# Reading an interface: a minibinder against a WXG100 protein

We began with a 67-residue minibinder made of two helices, for which the modelling found no reliable way to sit on its target, a WXG100 family type VII secretion target from Bacteroides. All structures here were computed, as was every judgment of whether binding rose, fell or held; nothing was measured.

Target sequence: MAWGDPTSLKFDVSEISKMRTQIQNTSKDLASFKTTLLQEVENLKNNWKTPAGKKFTEEVDTDWAKQVDKYITIIDAVDELLEVAEKSYREVEEEVNKVSF

Starting binder: MSLEKELKELYKIVNEIDDDYKKLEKIAEKLEKNGKDTNKILKIIVKDAEKQKEKQKKLIKLVKKLN

Modelled complex:
Amino acid sequence: MAWGDPTSLKFDVSEISKMRTQIQNTSKDLASFKTTLLQEVENLKNNWKTPAGKKFTEEVDTDWAKQVDKYITIIDAVDELLEVAEKSYREVEEEVNKVSF
Amino acid sequence: MSLEKELKELYKIVNEIDDDYKKLEKIAEKLEKNGKDTNKILKIIVKDAEKQKEKQKKLIKLVKKLN
């Protein structure tokens, strides 16, 4: 990655920050949606007791909820990488700004 | 019967969500291995996360409709 090259600086700190904001909002929304869906599925279990309904609701309670947690974990890890990149970019920009042409 | 149609749609959405998770895993692995295109890979991850949110909203709406 060409962090110190002034002519190839395509990482705008505002772009990094924008992506971080989008990921953080998505992570919070996915956690909230998980909670809401699990609540609705509990209601559905009580109202839809056929073998097909029971199978679906059990799969949501176990497999889907687990995969949502893994998804959130991955995008949170991406946000941590962006935090490091944002800090590194700013540090390189400060060093470049000290050098006169 | 409407219930069977609704159940098929629910399973379709759940399968699409699982596929999106598998795609994100592969994209995240590329991010760890490929430093040159990190910004492009990150934009793909952000876009995938937005699509995942929309699919979960649809799933919630359909489940609420059945309640």
């Amino acid at each position: 990655m060409a962090w110190g090259d002034p002519t190839s600086l395509k990482f705008d700190v505002s772009e990094i920050s924008k992506m971080r904001t989008q990921i953080q909002n998505t992570s919070k929304d996915l956690a909230s949606f998980k909670t809401t869906l699990l609540q609705e599925v509990e209601n559905l279990k009580n109202n839809w007791k056929t073998p097909a309904g029971k199978k679906f609701t059990e799969e949501v309670d176990t497999d889907w909820a687990k995969q949502v947690d893994k998804y959130i974990t991955i995008i949170d890890a991406v946000d941590e990488l962006l935090e490091v990149a944002e800090k590194s970019y700013r540090e390189v920009e400060e060093e470049v700004n000290k050098v006169s042409f | 019967m409407s219930l069977e149609k609704e159940l098929k749609e629910l399973y379709k959405i759940v399968n699409e969500i699982d596929d999106d998770y598998k795609k994100l895993e592969k994209i995240a692995e590329k991010l760890e291995k490929n430093g040159k295109d990190t910004n492009k890979i990150l934009k793909i991850i952000v876009k995938d996360a937005e699509k995942q949110k929309e699919k979960q909203k649809k799933l919630i709406k359909l489940v609420k409709k059945l309640n």

A script chose the mutations, applying each set to the best design so far, which we'll call the working design.

## Trial 1: V14Y, T38R and Q52N

We started with V14Y in the binder's first helix and T38R and Q52N in its second. Without a reliable pose, the old residues had no contacts to describe. When introduced together, these mutations greatly improved predicted binding, and the variant became the working design.

Y14 hydrogen-bonded to the backbone of target E59 and lay against target W64. N52 met target Y71, while R38 only grazed target L81. Tyrosine offers both a ring and a hydroxyl, making it a plausible anchor, but we couldn't divide the credit.

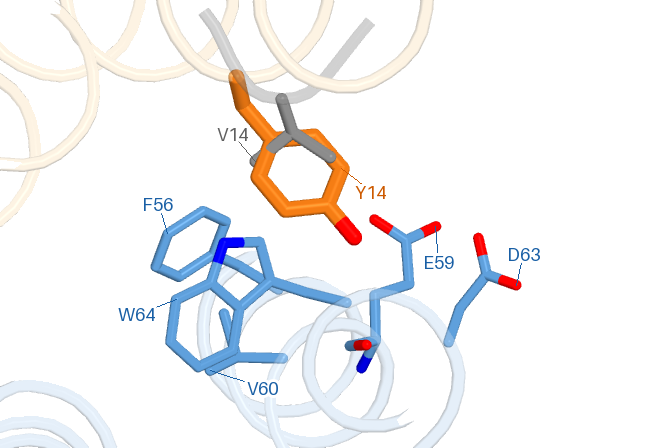
V14Y beside target F56, E59, V60, D63 and W64, with the old side chain gray, the new one orange and target residues blue. Only one of the repeated predictions is pictured each time, with dashes for its possible hydrogen bonds; the text goes by what most predictions agree on, which may be fewer bonds.

## Trial 2: D48V and L66A

In the second helix, binder D48 had a backbone hydrogen bond to target Y71, and binder L66 rested against target L44 and W48. With D48V and L66A, the computed verdict was severe impairment, and we kept the working design.

The variant had no dependable pose at all. Alanine may have been too short to cover that hydrophobic patch, though D48V could also have contributed.

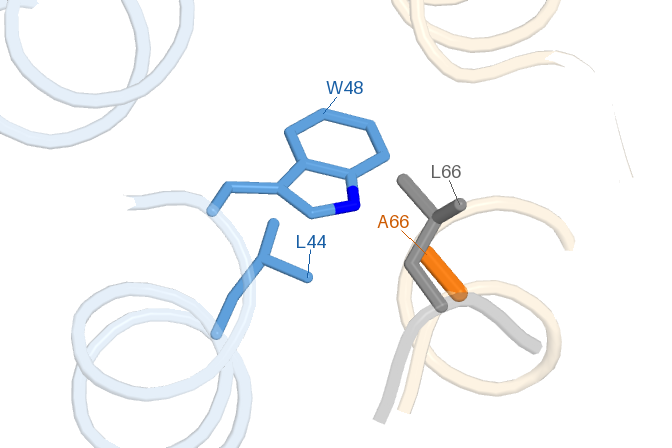
L66A with target L44 and W48.

## Trial 3: A28G and K43E

Binder A28, in the first helix, brushed target I74, while binder K43, in the second, formed a salt bridge with target E15. So, A28G with K43E versus the working design: the variant was predicted to bind far more weakly, and was dropped.

G28 made no lasting contact, and E43 lay against target M19, the salt bridge gone. Putting an acid near target E15 probably hurt, and glycine may have loosened the helix.

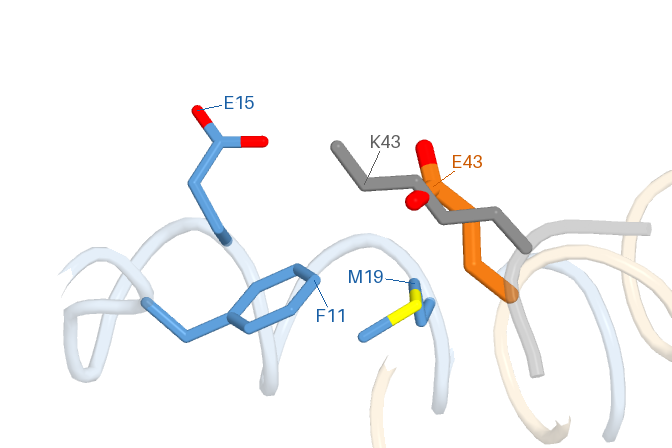
K43E with target F11, E15 and M19.

## Trial 4: V46I, D48L and N52F

These mutations all fell in the second helix, where V46 touched target M19, Q22 and I23, and both D48 and N52 engaged target Y71. We annotated the set as strongly affinity-reducing in the prediction and left it behind.

I46 and L48 kept their predecessors' contacts, and F52 reached target L30 and V68 as well as Y71. Elsewhere the first helix gained some packing, but binder Q56 lost its hydrogen bond to target W64. Perhaps the extra bulk displaced that polar contact.

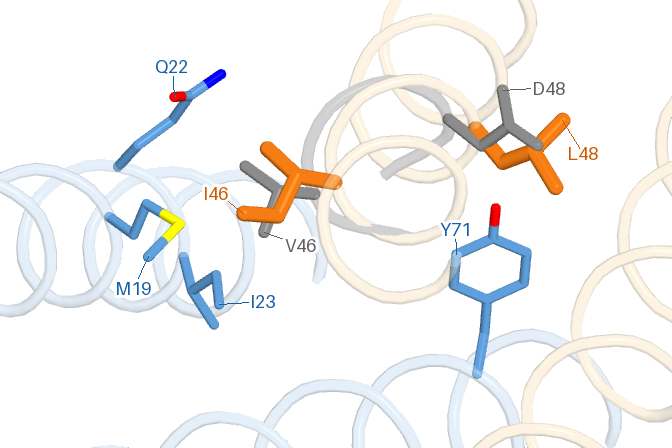
V46I and D48L with target M19, Q22, I23 and Y71.

## Trial 5: E25L, N52M and K53R

Binder E25 skimmed target K70 and I74, and binder N52 touched target Y71. Next door, K53 lay along target T26, D29 and F33, with a salt bridge to D29. Introducing E25L, N52M and K53R sharply impaired modelled binding, so the working design stood.

L25 met target I74, M52 added target L30, and R53 kept the salt bridge but left target T26. Binder E50 gained a hydrogen bond to target Q22, yet binder K43 lost its salt bridge and binder Q56 again lost target W64. That repetition suggested, without proving it, that a larger hydrophobic residue at 52 disturbed its neighbours.

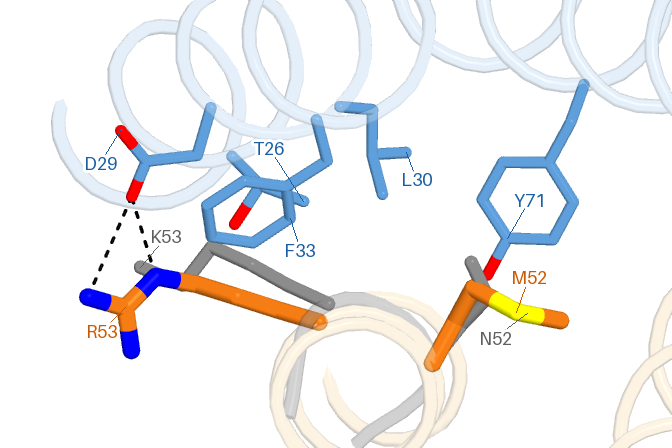
K53R and N52M with target T26, D29, L30, F33 and Y71.

## Trial 6: Y11H and I60T

Y11, in the binder's first helix, leaned on target F56, and I60, in the second, covered target F33, T36 and L37. For Y11H with I60T, the predicted verdict was a large impairment, and neither was kept.

H11 had no persistent partner, and T60 retained only target T36. Both were smaller and more polar than the residues they replaced, which probably left hydrophobic surface poorly covered.

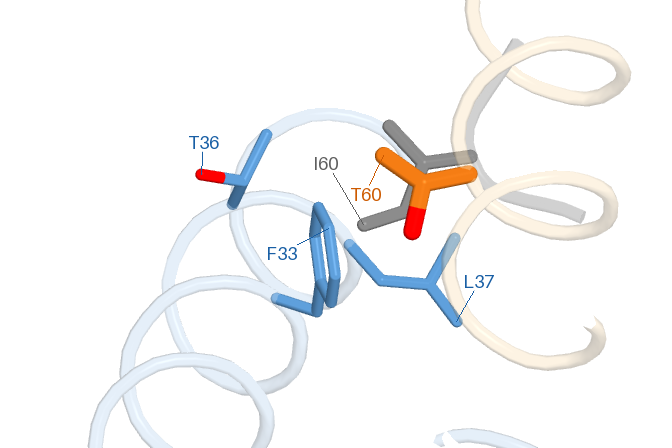
I60T with target F33, T36 and L37.

## Trial 7: L3E

Near the binder's N-terminus, L3 had no regular contact with the target. So, L3E versus the working design: the variant was predicted to bind more tightly, and took its place.

E3 nestled against target W48 and T50, both in a loop, and hydrogen-bonded to each. Here the gain belonged to a single mutation. A carboxylate accepts hydrogen bonds that leucine cannot, which likely secured this end of the helix.

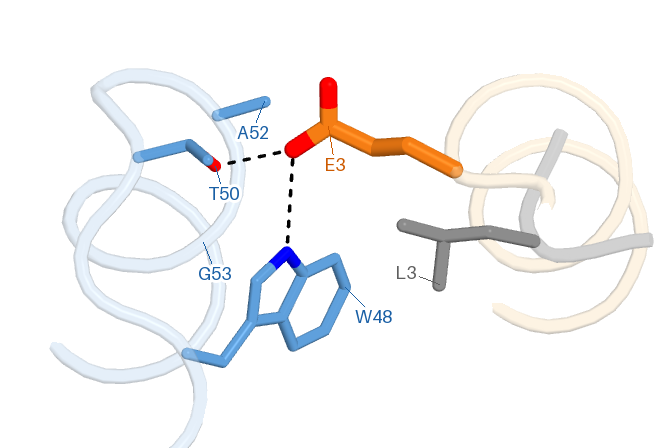
L3E with target W48, T50, A52 and G53, the old binder laid onto the new pose.

## Trial 8: E3R and E32D

Binder E3 held those loop hydrogen bonds, while E32, farther along the first helix, touched target M1. The computed annotation for E3R with E32D was affinity-reducing, and we stayed with the working design.

R3 still touched target W48 but made no hydrogen bonds, and binder L10 lost contact with that tryptophan. D32 bonded to the backbone of target W3 and G4. Arginine donates rather than accepts hydrogen bonds, so it was probably a poor match for the loop.

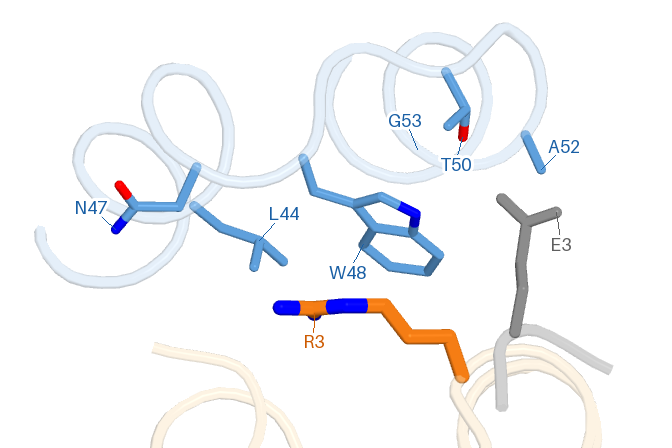
E3R with target L44, N47, W48, T50, A52 and G53.

## Trial 9: L24V, L31I and I60L

Binder L24 touched target Y71 and I74, binder L31 touched target W3, and binder I60 spanned target F33, T36 and L37. Once introduced, L24V, L31I and I60L greatly weakened predicted binding and were discarded.

V24 kept both partners, I31 merely grazed target L81, and L60 lost target F33. Some contacts appeared elsewhere, but binder Y14 lost its bond to the target E59 backbone. All these swaps stayed hydrophobic, so side-chain shape apparently mattered too.

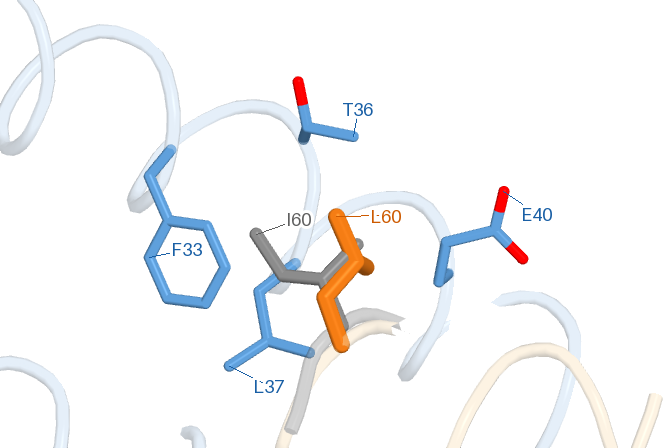
I60L with target F33, T36, L37 and E40.

## Trial 10: E32D and N39Y

Binder E32 touched target M1. N39, in the second helix, hydrogen-bonded to the backbone of target K10 and lay against K10 and F11. With E32D and N39Y, the modelled verdict was essentially no change, so the working design remained.

D32 found no steady partner this time, while Y39 bonded to target E15 and touched target I16 and M19. One set of contacts seemed to have been traded for another of similar worth.

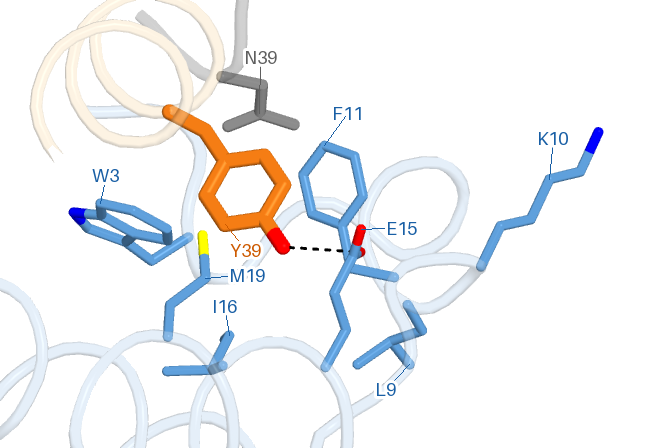
N39Y with target W3, L9, K10, F11, E15, I16 and M19.

## Trial 11: L7W and L24E

In the first helix, L7 sat against target W48 and A52, and L24 against target Y71 and I74. So, L7W with L24E versus the working design: the variant was expected to bind more weakly, and was set aside.

W7 left target W48 and touched A52, G53 and F56, while E24 kept its hydrophobic neighbours. Binder E3 lost its loop hydrogen bonds, and binder D18 came close to the like-charged target D63. The large ring may have shifted the helix, and a charge probably suited position 24 poorly.

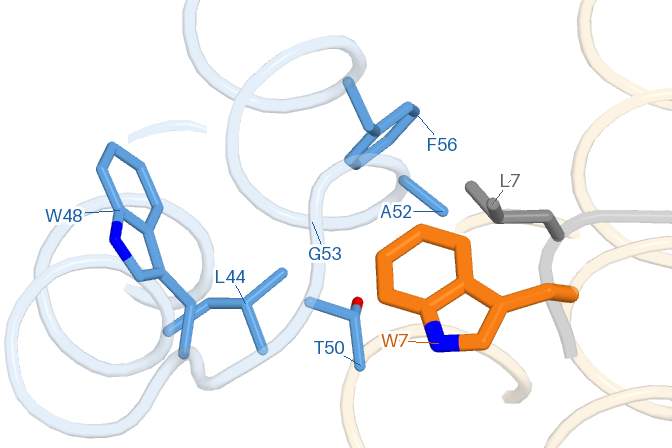
L7W with target L44, W48, T50, A52, G53 and F56.

## Trial 12: E6Q and K22I

Neither E6 nor K22, both in the binder's first helix, had a consistent target contact. We annotated E6Q with K22I as affinity-enhancing in the prediction, and this became the working design.

Q6 and I22 stayed out of steady contact too, so the contacts didn't explain the gain.

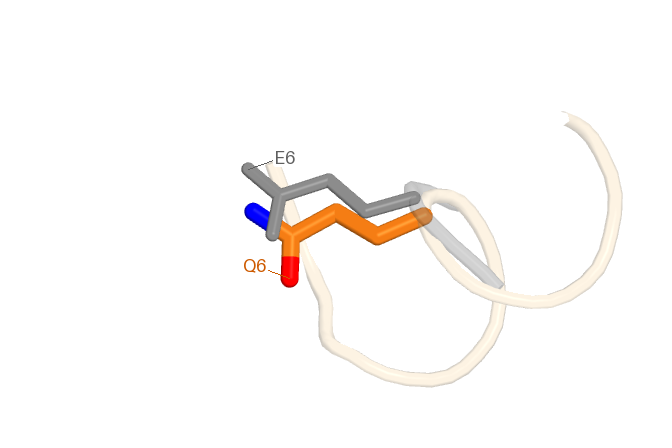
E6Q, with no target residue close enough to be drawn.

## Trial 13: L66M

Near the binder's C-terminus, L66 rested against target L44 and W48. When introduced alone, L66M had little effect on predicted binding, and we retained leucine.

M66 touched the same residues. A flexible hydrophobic side chain of similar size could apparently do the same job.

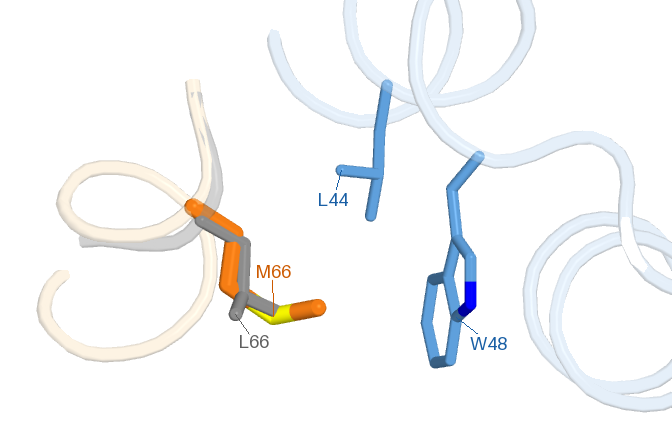
L66M with target L44 and W48.

## Trial 14: K57E

K57, in the binder's second helix, lay against target F33. For K57E, the computed verdict was no real change, and lysine stayed.

E57 also touched target F33. The contact probably relied on the side chain's carbon stem, whichever charge sat at its tip.

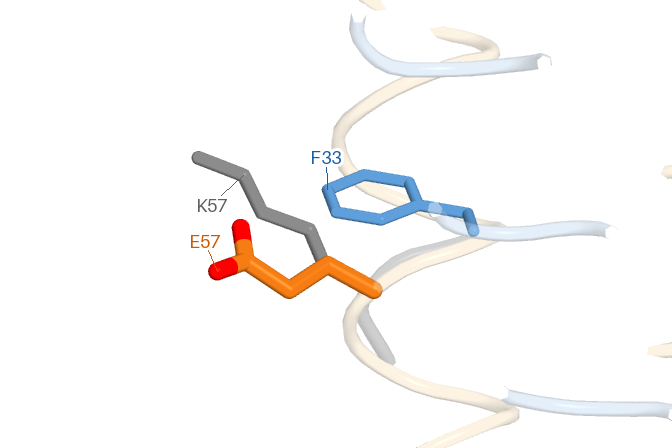
K57E with target F33.

## Trial 15: D18F and L66E

Binder D18, in the first helix, hydrogen-bonded to target Q67, and binder L66 covered target L44 and W48. So, D18F with L66E versus the working design: the variant was predicted to bind much more weakly, and was not kept.

F18 touched target Q67 without the hydrogen bond, and E66 lost target W48. Other contacts shifted, and binder Y14 lost its bond to the target backbone. The results with alanine, methionine and glutamate all fitted a need for hydrophobic bulk at 66, though only methionine was tested alone.

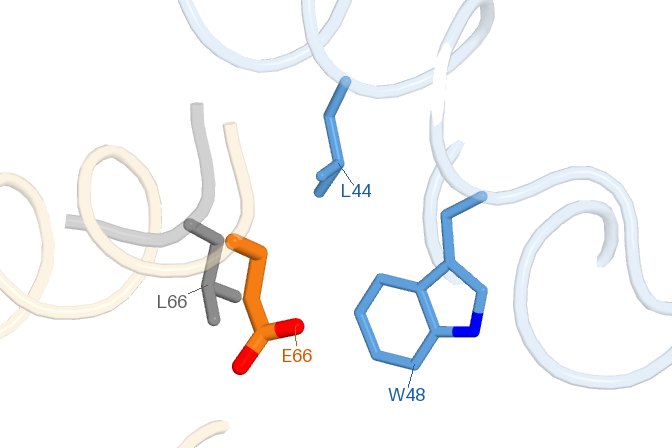
L66E with target L44 and W48.

## Trial 16: Y21K, L42R and K43R

Binder Y21 lay along target Q67, K70 and Y71. On the other helix, L42 touched target F11 and L81, and K43 touched target F11 while salt-bridging to E15. The predicted annotation for Y21K, L42R and K43R was strongly affinity-reducing, so the working design held.

K21 bonded to target Q67 and kept Y71. R42 moved to target M19 and L82, and R43 to M19, without the salt bridge. Binder positions 39, 42 and 43 all lost target F11, suggesting that the long, charged arginines fitted this corner badly.

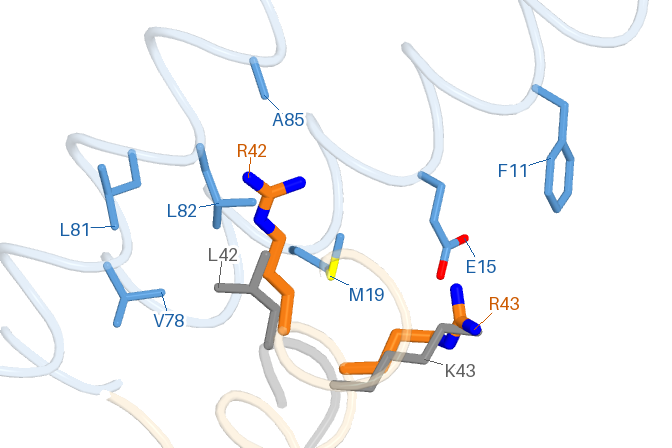
L42R and K43R with target F11, E15, M19, V78, L81, L82 and A85.

## What this target wants

The best design overall came from trial 12 and carried L3E, E6Q, V14Y, K22I, T38R and Q52N. It had a confidently modelled interface and was predicted to bind far better than the start.

Final binder: MSEEKQLKELYKIYNEIDDDYIKLEKIAEKLEKNGKDRNKILKIIVKDAEKNKEKQKKLIKLVKKLN

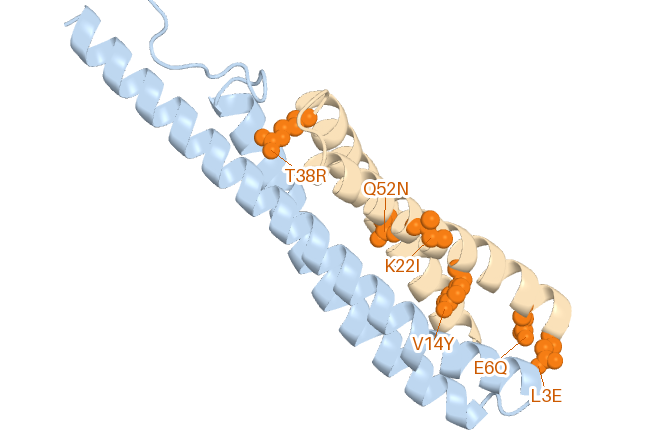
The whole final complex, with the target pale blue, the binder pale orange and side chains that differ from the start as orange spheres.

Along the binder's first helix, the predictions favored glutamate at 3 for the target's W48 and T50 loop, the clearest single-mutation gain. The best design followed it with L7 and L10 against target W48, and tyrosines at 11, 14 and 21 against target F56, W64 and Y71, respectively. Binder D18 supplied a hydrogen bond to target Q67, and binder L24 covered target I74.

Along the second helix, the predictions favored hydrophobic side chains that fitted: L42 at target F11, V46 at target M19 and I23, I60 at target F33 and L37, and leucine or methionine at 66 for target L44 and W48. They also favored lysines at 43 and 53 opposite target E15 and D29, and a small polar residue at 52, near binder Q56 and its bond to target W64. Position 57 tolerated either charge.

The changes to avoid, on these predictions, were extra bulk at binder positions 7 and 52, smaller or charged replacements for hydrophobic contacts, and charge reversals at 3 and 43. Those warnings came from combined mutations, so each remained an inference.